# Designing a minibinder for 6-carboxy-5,6,7,8-tetrahydropterin synthase

How does a small helical protein grip a surface that is only partly greasy? This site on 6-carboxy-5,6,7,8-tetrahydropterin synthase is mostly strands and loops, with a few hydrophobic side chains scattered among histidines, asparagines and charged groups. Burying such polar groups takes away their water, so a binder has to offer something in return.

The target sequence is: MYEVRVEADFVAAHFLTDYHGKCERLHGHNYRVLAHAQGTELDEGGMLFDFGILKKALREVCAQLDHRNLNDFSFFNGNPSAERIAEFIFTEIKKLSPDCPLVAVDVYETPTSRARFYQENRLVLKS

The starting minibinder, 81 residues long, is: QDLAGLTIAEFAELLERRIRRREFESYEDVVAYAIVQLQANGYDAGARDGEAAREIRRLFRRIRRAWRRVDREDRLAALRQ

Predicted starting complex, target first:
């Protein structure tokens, strides 16, 4: 099993409430983002997937979020948690690079706090 | 406060002063404040094209530079403690 990983970052704003809807506090975060692709086969050049293609896709998605108020994004439904941001980025990379064997996106909200969105390949067994 | 009557360059100068006075808790909070103020005045802080976008990118570069200077000063002062 091989894995390739690329990294990007962005800075964004969001509002937090101490009591849902009563008091909003403005916060900014520098989000560090890792995208992971995995597979068992390499191409003739010995690559699982082109780093440049994956990195460009990751940077383009991060650019959609960069210097924005994340509460304005409907995907986050008013709660732009690191978990939902990871899911958004995963989804958008797959749209930009459908052939990428992307398996996970990590979002660091702080240097020590990470959320991950990932997909497991599972058989759906019908009864 | 409303930004009415300030150019983007004048807003950058205001933010630089507030950074030097240590009025923000973090660099990211300065960025967040700038995003919201720009948005309230009809700007898209994340826009990639256009004349306003270039001025806004310059504003964020100025904020980053000002923050790094203050942070370095505070780190050097802490080492002398």
């Amino acid at each position: 099993m091989y894995e390739v990983r690329v990294e990007a970052d962005f800075v964004a704003a969001h509002f937090l409430t101490d009591y849902h809807g009563k008091c909003e506090r403005l916060h900014g975060h520098n989000y560090r983002v890792l995208a992971h692709a995995q597979g068992t086969e390499l191409d003739e050049g010995g690559m699982l997937f082109d780093f440049g293609i994956l990195k460009k896709a990751l940077r383009e998605v991060c650019a959609q979020l960069d210097h924005r108020n994340l509460n304005d994004f409907s995907f986050f439904n008013g709660n732009p948690s690191a978990e939902r941001i990871a899911e958004f980025i995963f989804t958008e990379i797959k749209k930009l690079s459908p052939d990428c064997p992307l398996v996970a996106v990590d979002v660091y909200e702080t240097p020590t706090s990470r959320a991950r969105f990932y997909q497991e390949n599972r058989l759906v067994l019908k009864s | 406060q409303d930004l009415a009557g300030l150019t983007i360059a004048e807003f950058a100068e205001l933010l630089e002063r507030r950074i030097r006075r240590r009025e923000f808790e973090s660099y990211e909070d300065v960025v967040a404040y700038a995003i919201v103020q720009l948005q309230a005045n009809g700007y898209d802080a994340g826009a990639r094209d256009g004349e306003a976008a270039r001025e806004i990118r310059r504003l964020f570069r100025r904020i980053r530079r000002a923050w790094r200077r203050v942070d370095r000063e505070d780190r050097l002062a802490a080492l002398r403690q």

Every structure and binding outcome here is a computational prediction, not a measurement. Each variant is made from the best design so far, called the reference, and compared with it. Edit positions always belong to the binder.

## The face of helix 2

The binder's second helix supplies most of the starting contacts. The first variant changes I to Q at position 35, and predicted affinity decreases. The original isoleucine rests against the target's H67 and R68, while the glutamine version cannot be placed confidently on the target. Histidine's ring and arginine's carbon stem both offer surface for nonpolar packing, which an amide probably suits less well.

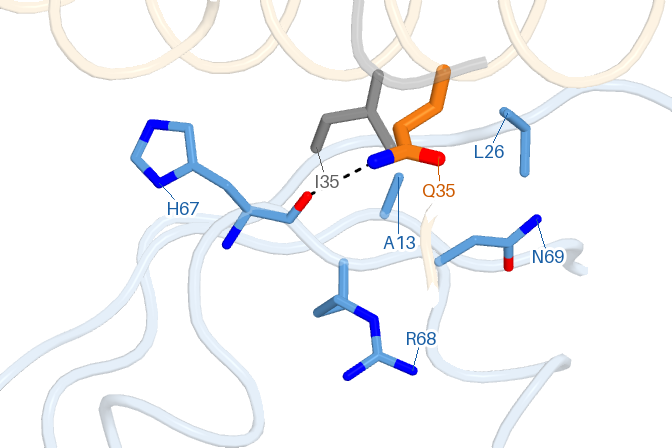
I to Q at position 35 near the target's H67 and R68, with the old side chain gray, the new one orange and target residues blue. These views use one predicted model apiece and draw its polar contacts as dashes; the text goes by what most predictions agree on, which may be fewer bonds.

Changing E to K at position 28 also lowers predicted affinity. The glutamate lies against the target's G28, H29 and N30, and with lysine the model finds no reliable binding arrangement. The edit reverses a charge, so this patch may disfavor a positive group.

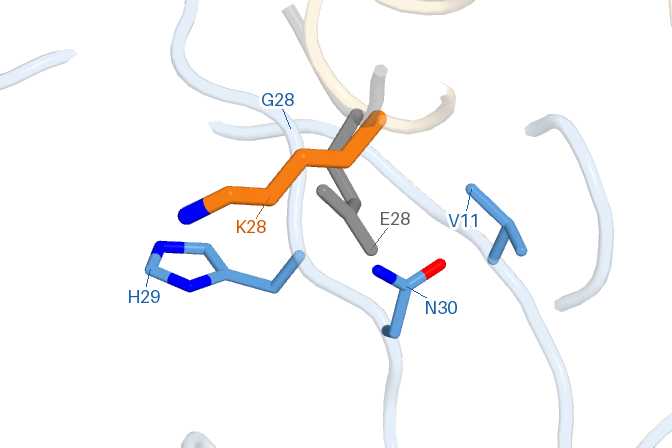
E to K at position 28, beside the target's G28, H29 and N30.

The next variant pairs D to T at position 29 with I to T at position 35. Predicted affinity falls. In the reference, the aspartate hydrogen-bonds to the backbone of the target's G28 and the isoleucine packs against its H67 and R68. The variant's placement is uncertain, and the loss cannot be assigned to either edit alone.

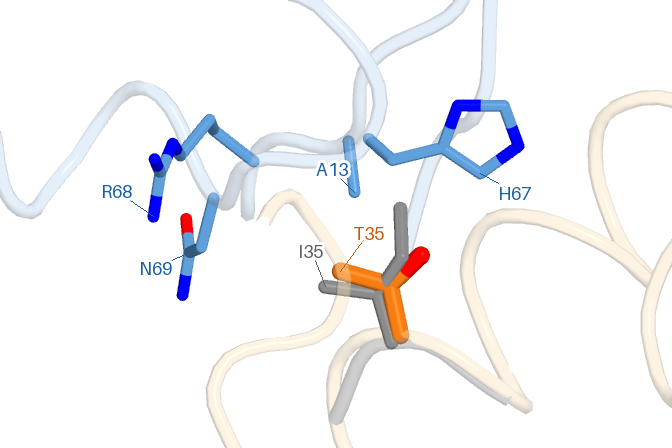
I to T at position 35, with the target's A13, H67, R68 and N69.

With D to S at position 29, predicted affinity holds about steady. Serine gives up the bond to the target's G28 and makes no lasting contact, while the binder's I35 picks up the target's A13. That hydrogen bond appears dispensable, which points tentatively to position 35 as the trouble in the double threonine variant.

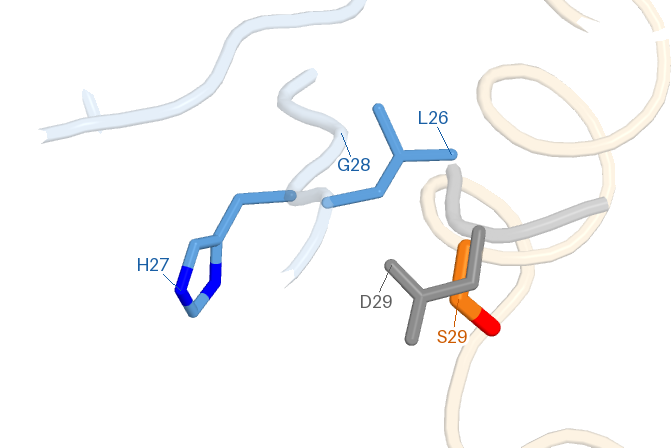
D to S at position 29, near the target's L26, H27 and G28.

## Around the target's R68, N69 and D72

Q to S at position 39 decreases predicted affinity. The glutamine donates a hydrogen bond to the target's D72, and the serine variant has no dependable modelled position. Serine is polar too, but it is probably too short to span the gap.

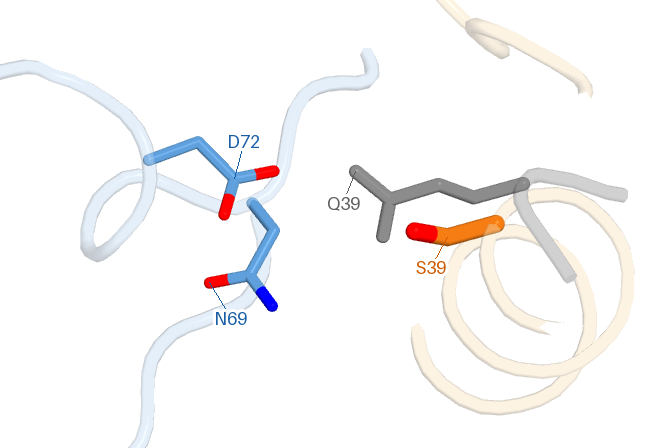
Q to S at position 39, opposite the target's N69 and D72.

For Q to M at position 39, predicted affinity again drops, and the placement is again unresolved. Methionine has roughly glutamine's length but cannot donate a hydrogen bond to the target's D72. Together, these two variants suggest that the position needs both reach and a polar tip.

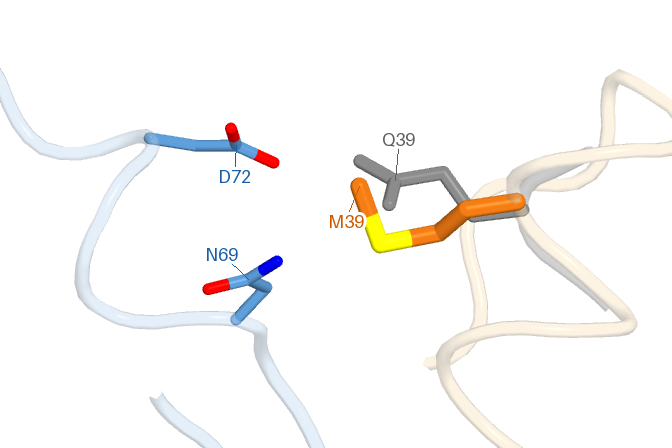
Q to M at position 39, opposite the target's N69 and D72.

In the binder loop after helix 2, A to V at position 47 leaves predicted affinity essentially unchanged. Both side chains only graze the target's R68. A backbone hydrogen bond between the binder's G46 and the target's H67 disappears, with no evident net cost.

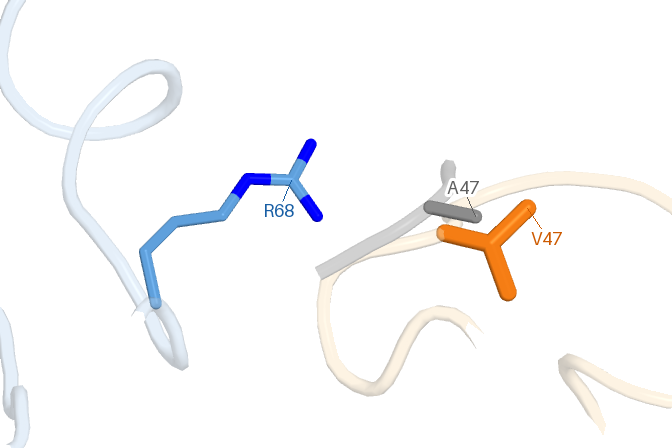
A to V at position 47, next to the target's R68.

Back on the helix, I to D at position 35 reduces predicted affinity. An aspartate might in principle pair with the target's R68, yet the isoleucine's packing on that residue and H67 gives way to an uncertain complex. Every polar replacement tried here accompanies a loss, so nonpolar bulk seems to matter more than a matching charge.

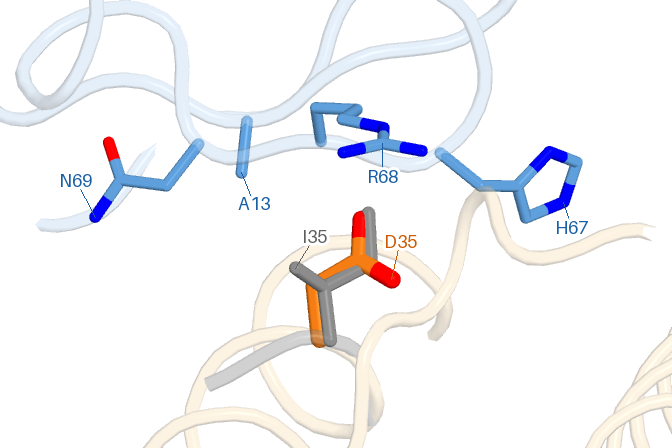
I to D at position 35, with the variant laid onto the earlier design's pose near the target's H67 and R68.

Predicted affinity decreases with A to Y at position 47. Alanine just brushes the target's R68, and the tyrosine variant cannot be positioned with confidence. Since valine is tolerated, the much larger ring may crowd the interface or disturb the loop.

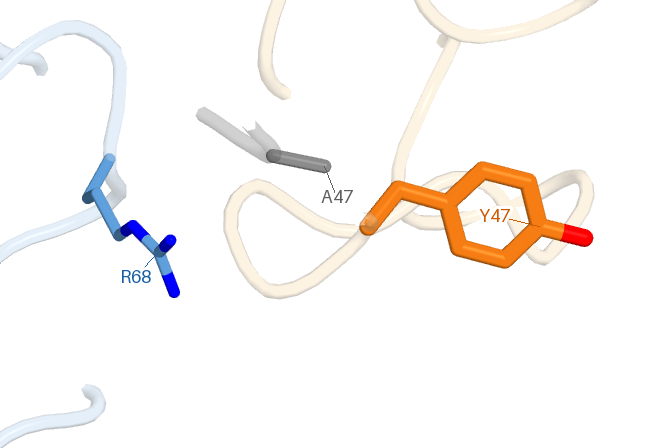
A to Y at position 47, with the variant laid onto the earlier design's pose beside the target's R68.

## The binder's loops and helix 3

T to S at position 7 increases predicted affinity. This loop residue has no stable contact with the target before or after losing its methyl group, so the contacts do not explain the gain. The variant becomes the reference.

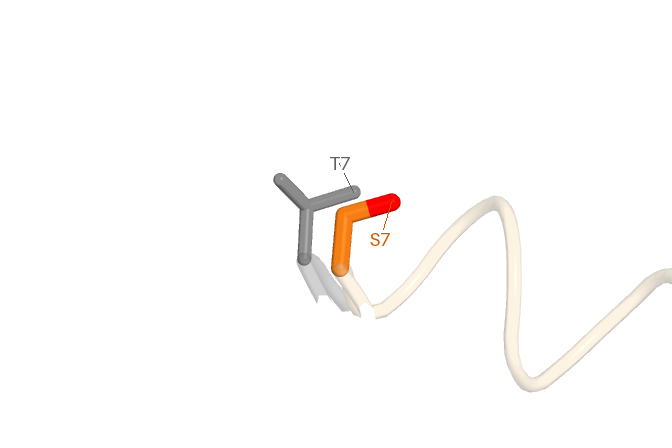
T to S at position 7, with no target residue close enough to be drawn.

Combining A to L at position 45 with F to W at position 60 brings a large increase in predicted affinity. In the loop, alanine lightly touches the target's H67, and leucine lightly touches both H67 and R68. On helix 3, tryptophan packs against that same histidine, as phenylalanine does, but offers a broader ring. The binder's I35 also gains contact with the target's L26.

Fuller enclosure of the histidine is a plausible explanation, though neither edit is tested separately. Both are carried into the new reference.

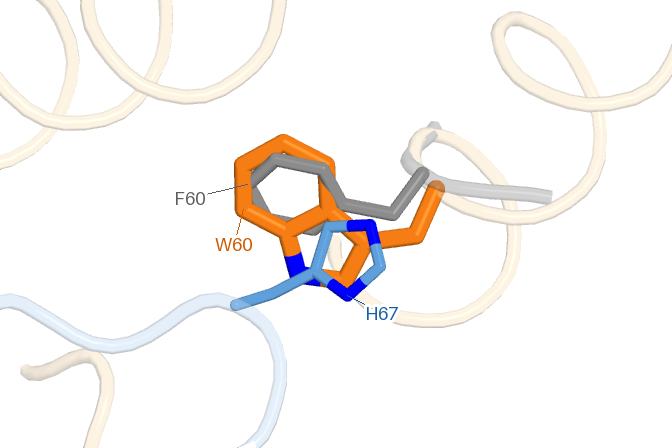
F to W at position 60 against the target's H67, with the old binder laid onto the new pose.

## Along the target's L26 to N30

With V to L at position 36, predicted affinity rises. Both residues pack against the target's L26, and the longer leucine may fit that hydrophobic neighbor more closely. Nearby, the binder's A32 shifts from the target's L26 to its H27, and the binder's E28 loses its packing and backbone hydrogen bond with the target's N30. Despite those losses, this variant becomes the reference.

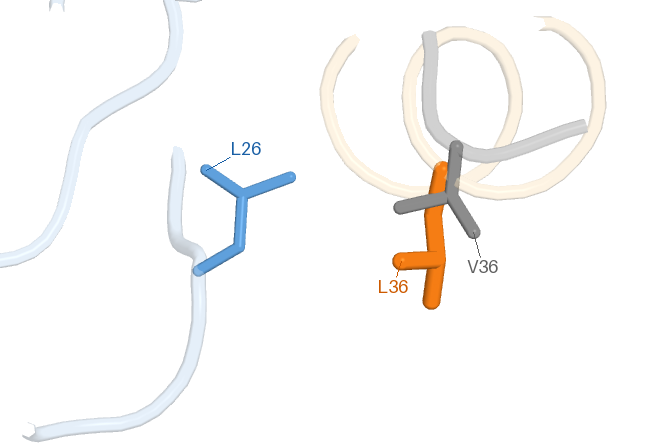
V to L at position 36, against the target's L26.

## Polar contacts across the interface

A variant with Q to N at position 39 and R to Y at position 64 shows a large decrease in predicted affinity. In the current reference, the glutamine hydrogen-bonds to the target's N69 and D72. Asparagine, one carbon shorter, only skims them. The arginine on helix 3 forms a salt bridge with the target's D66, whereas tyrosine makes no persistent contact. A new hydrogen bond from the binder's E28 to the target's N30 does not make up for this, and how the loss divides between the edits is unknown.

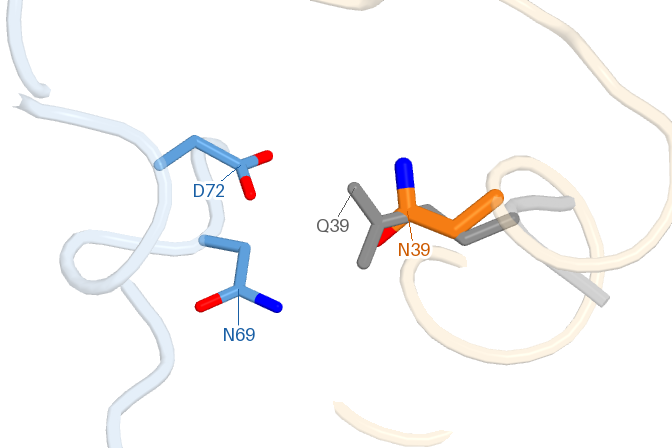
Q to N at position 39, facing the target's N69 and D72.

E to R at position 28 lowers predicted affinity. Arginine keeps the glutamate's packing against the target's G28 and H29. Elsewhere, the binder's A32 and I35 gain contact with the target's L26, and A32 leaves the target's H27. With local packing preserved, and lysine also unfavorable earlier, positive charge is the likely problem.

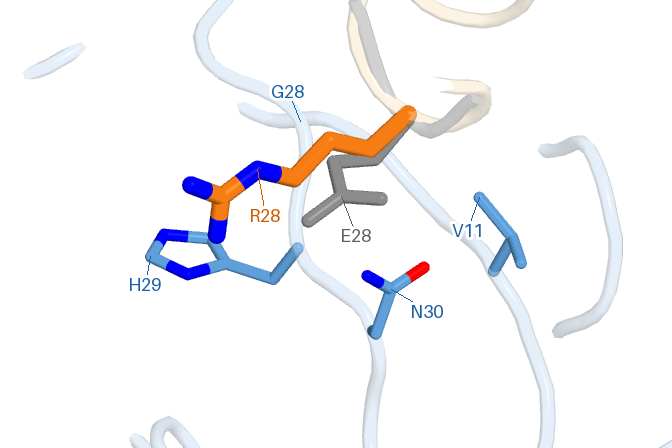
E to R at position 28, beside the target's G28, H29 and N30.

After Y to F at position 27, predicted affinity decreases sharply. Tyrosine packs against the target's V11 and H67 and hydrogen-bonds to the histidine. Phenylalanine keeps only the V11 contact, although the binder's E28 gains a hydrogen bond to the target's N30. The two side chains differ by just a hydroxyl, which suggests that this group both satisfies the histidine and holds the ring against it.

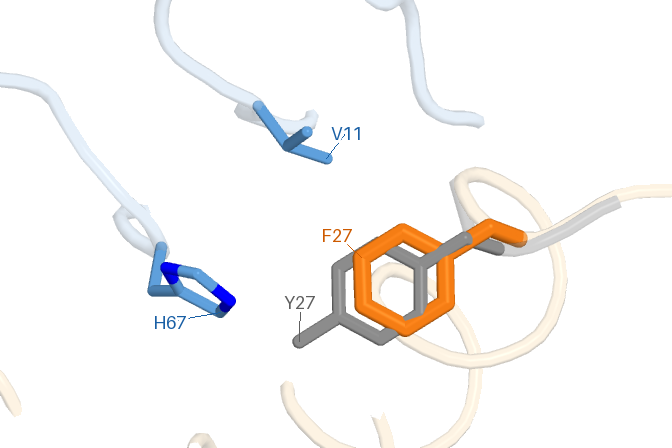
Y to F at position 27, with the target's V11 and H67.

E to Q at position 28 makes little difference to predicted affinity. Glutamine retains the packing on the target's G28 and H29 and adds a hydrogen bond to its N30. A negative charge thus seems unnecessary here, and an extra hydrogen bond need not pay, perhaps because it merely replaces one with water. The reference keeps its glutamate.

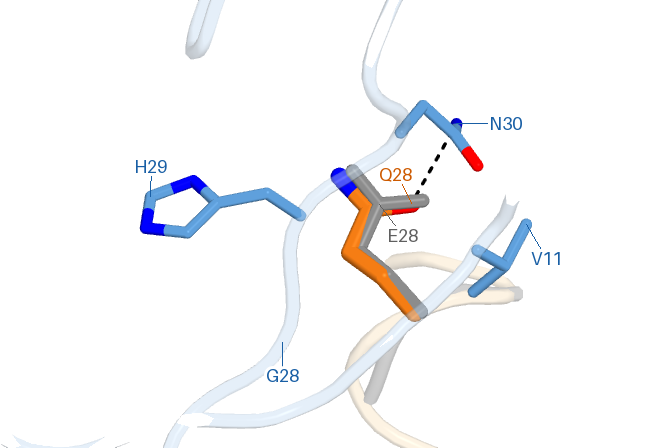
E to Q at position 28, beside the target's G28, H29 and N30.

## The middle and end of helix 2

A to L at position 32 decreases predicted affinity. Alanine contacts the target's H27, while leucine reaches both H27 and L26. However, the binder's I35 loses its packing against the target's N69. The added bulk may wedge the helix out of its preferred seat.

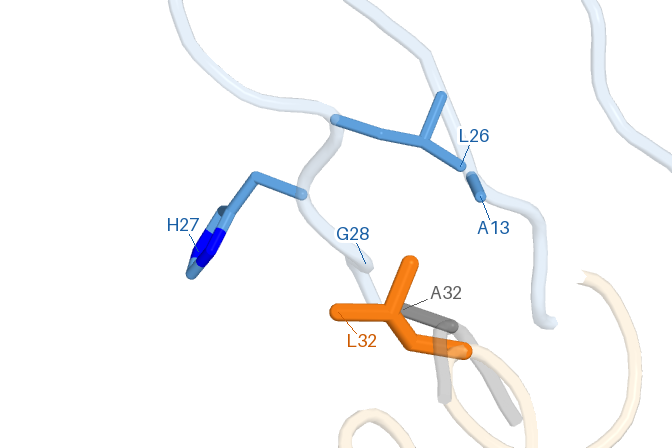
A to L at position 32, near the target's L26 and H27.

Q to S at position 39, now made in the current reference, once more lowers predicted affinity. This time the contacts can be read: both hydrogen bonds, to the target's N69 and D72, vanish, and serine finds no steady partner. The binder's A32 and I35 gain contact with the target's L26 while losing its H27 and N69, respectively. This supports the idea that glutamine's reach helps anchor this end of the helix.

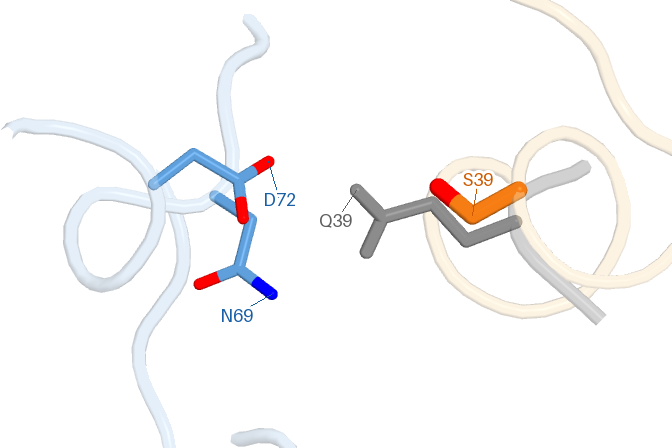
Q to S at position 39, facing the target's N69 and D72.

## What this target wants from a binder

The best design overall carries T to S at position 7, A to L at position 45, F to W at position 60 and V to L at position 36. Its predicted affinity is far higher than that of the start, and its interface is modelled with confidence.

Its sequence is: QDLAGLSIAEFAELLERRIRRREFESYEDVVAYAILQLQANGYDLGARDGEAAREIRRLWRRIRRAWRRVDREDRLAALRQ

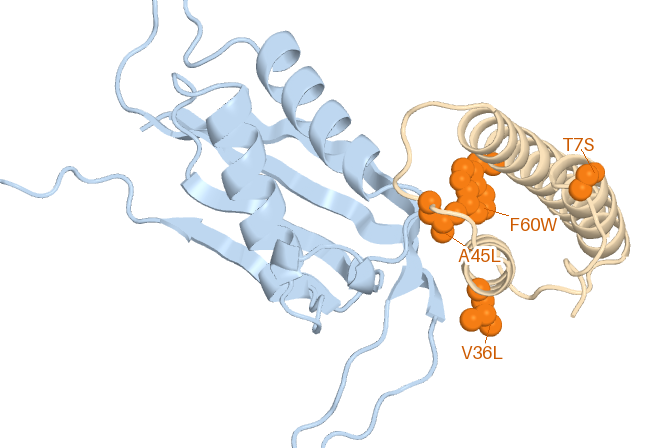
The final complex, with the target pale blue, the binder pale orange and the side chains that differ from the start as orange spheres.

The predictions favor a binder that surrounds the target's H67. The binder's Y27, V31, I35 and W60 all pack against it, with Y27 and V31 also covering the target's V11. Position 27 favors tyrosine for its hydrogen bond, and position 35 favors a hydrophobic side chain. Leucine at 45 and tryptophan at 60 are favored as a pair. On the side facing the target's L26 and H27, the preference is for leucine at 36 and a small alanine at 32.

Among the polar contacts, the predictions favor glutamine at 39, long enough to bond with the target's N69 and D72. Arginine at 64 pairs with the target's D66 and looks worth keeping, although its contribution is not isolated. Position 28 accepts glutamate or glutamine. Serine at 7 is favored for reasons the interface does not reveal.

The predictions argue against a positive charge at 28, a polar residue at 35, a shorter or nonpolar side chain at 39, leucine's bulk at 32, a large ring at 47, and removal of the hydroxyl at 27.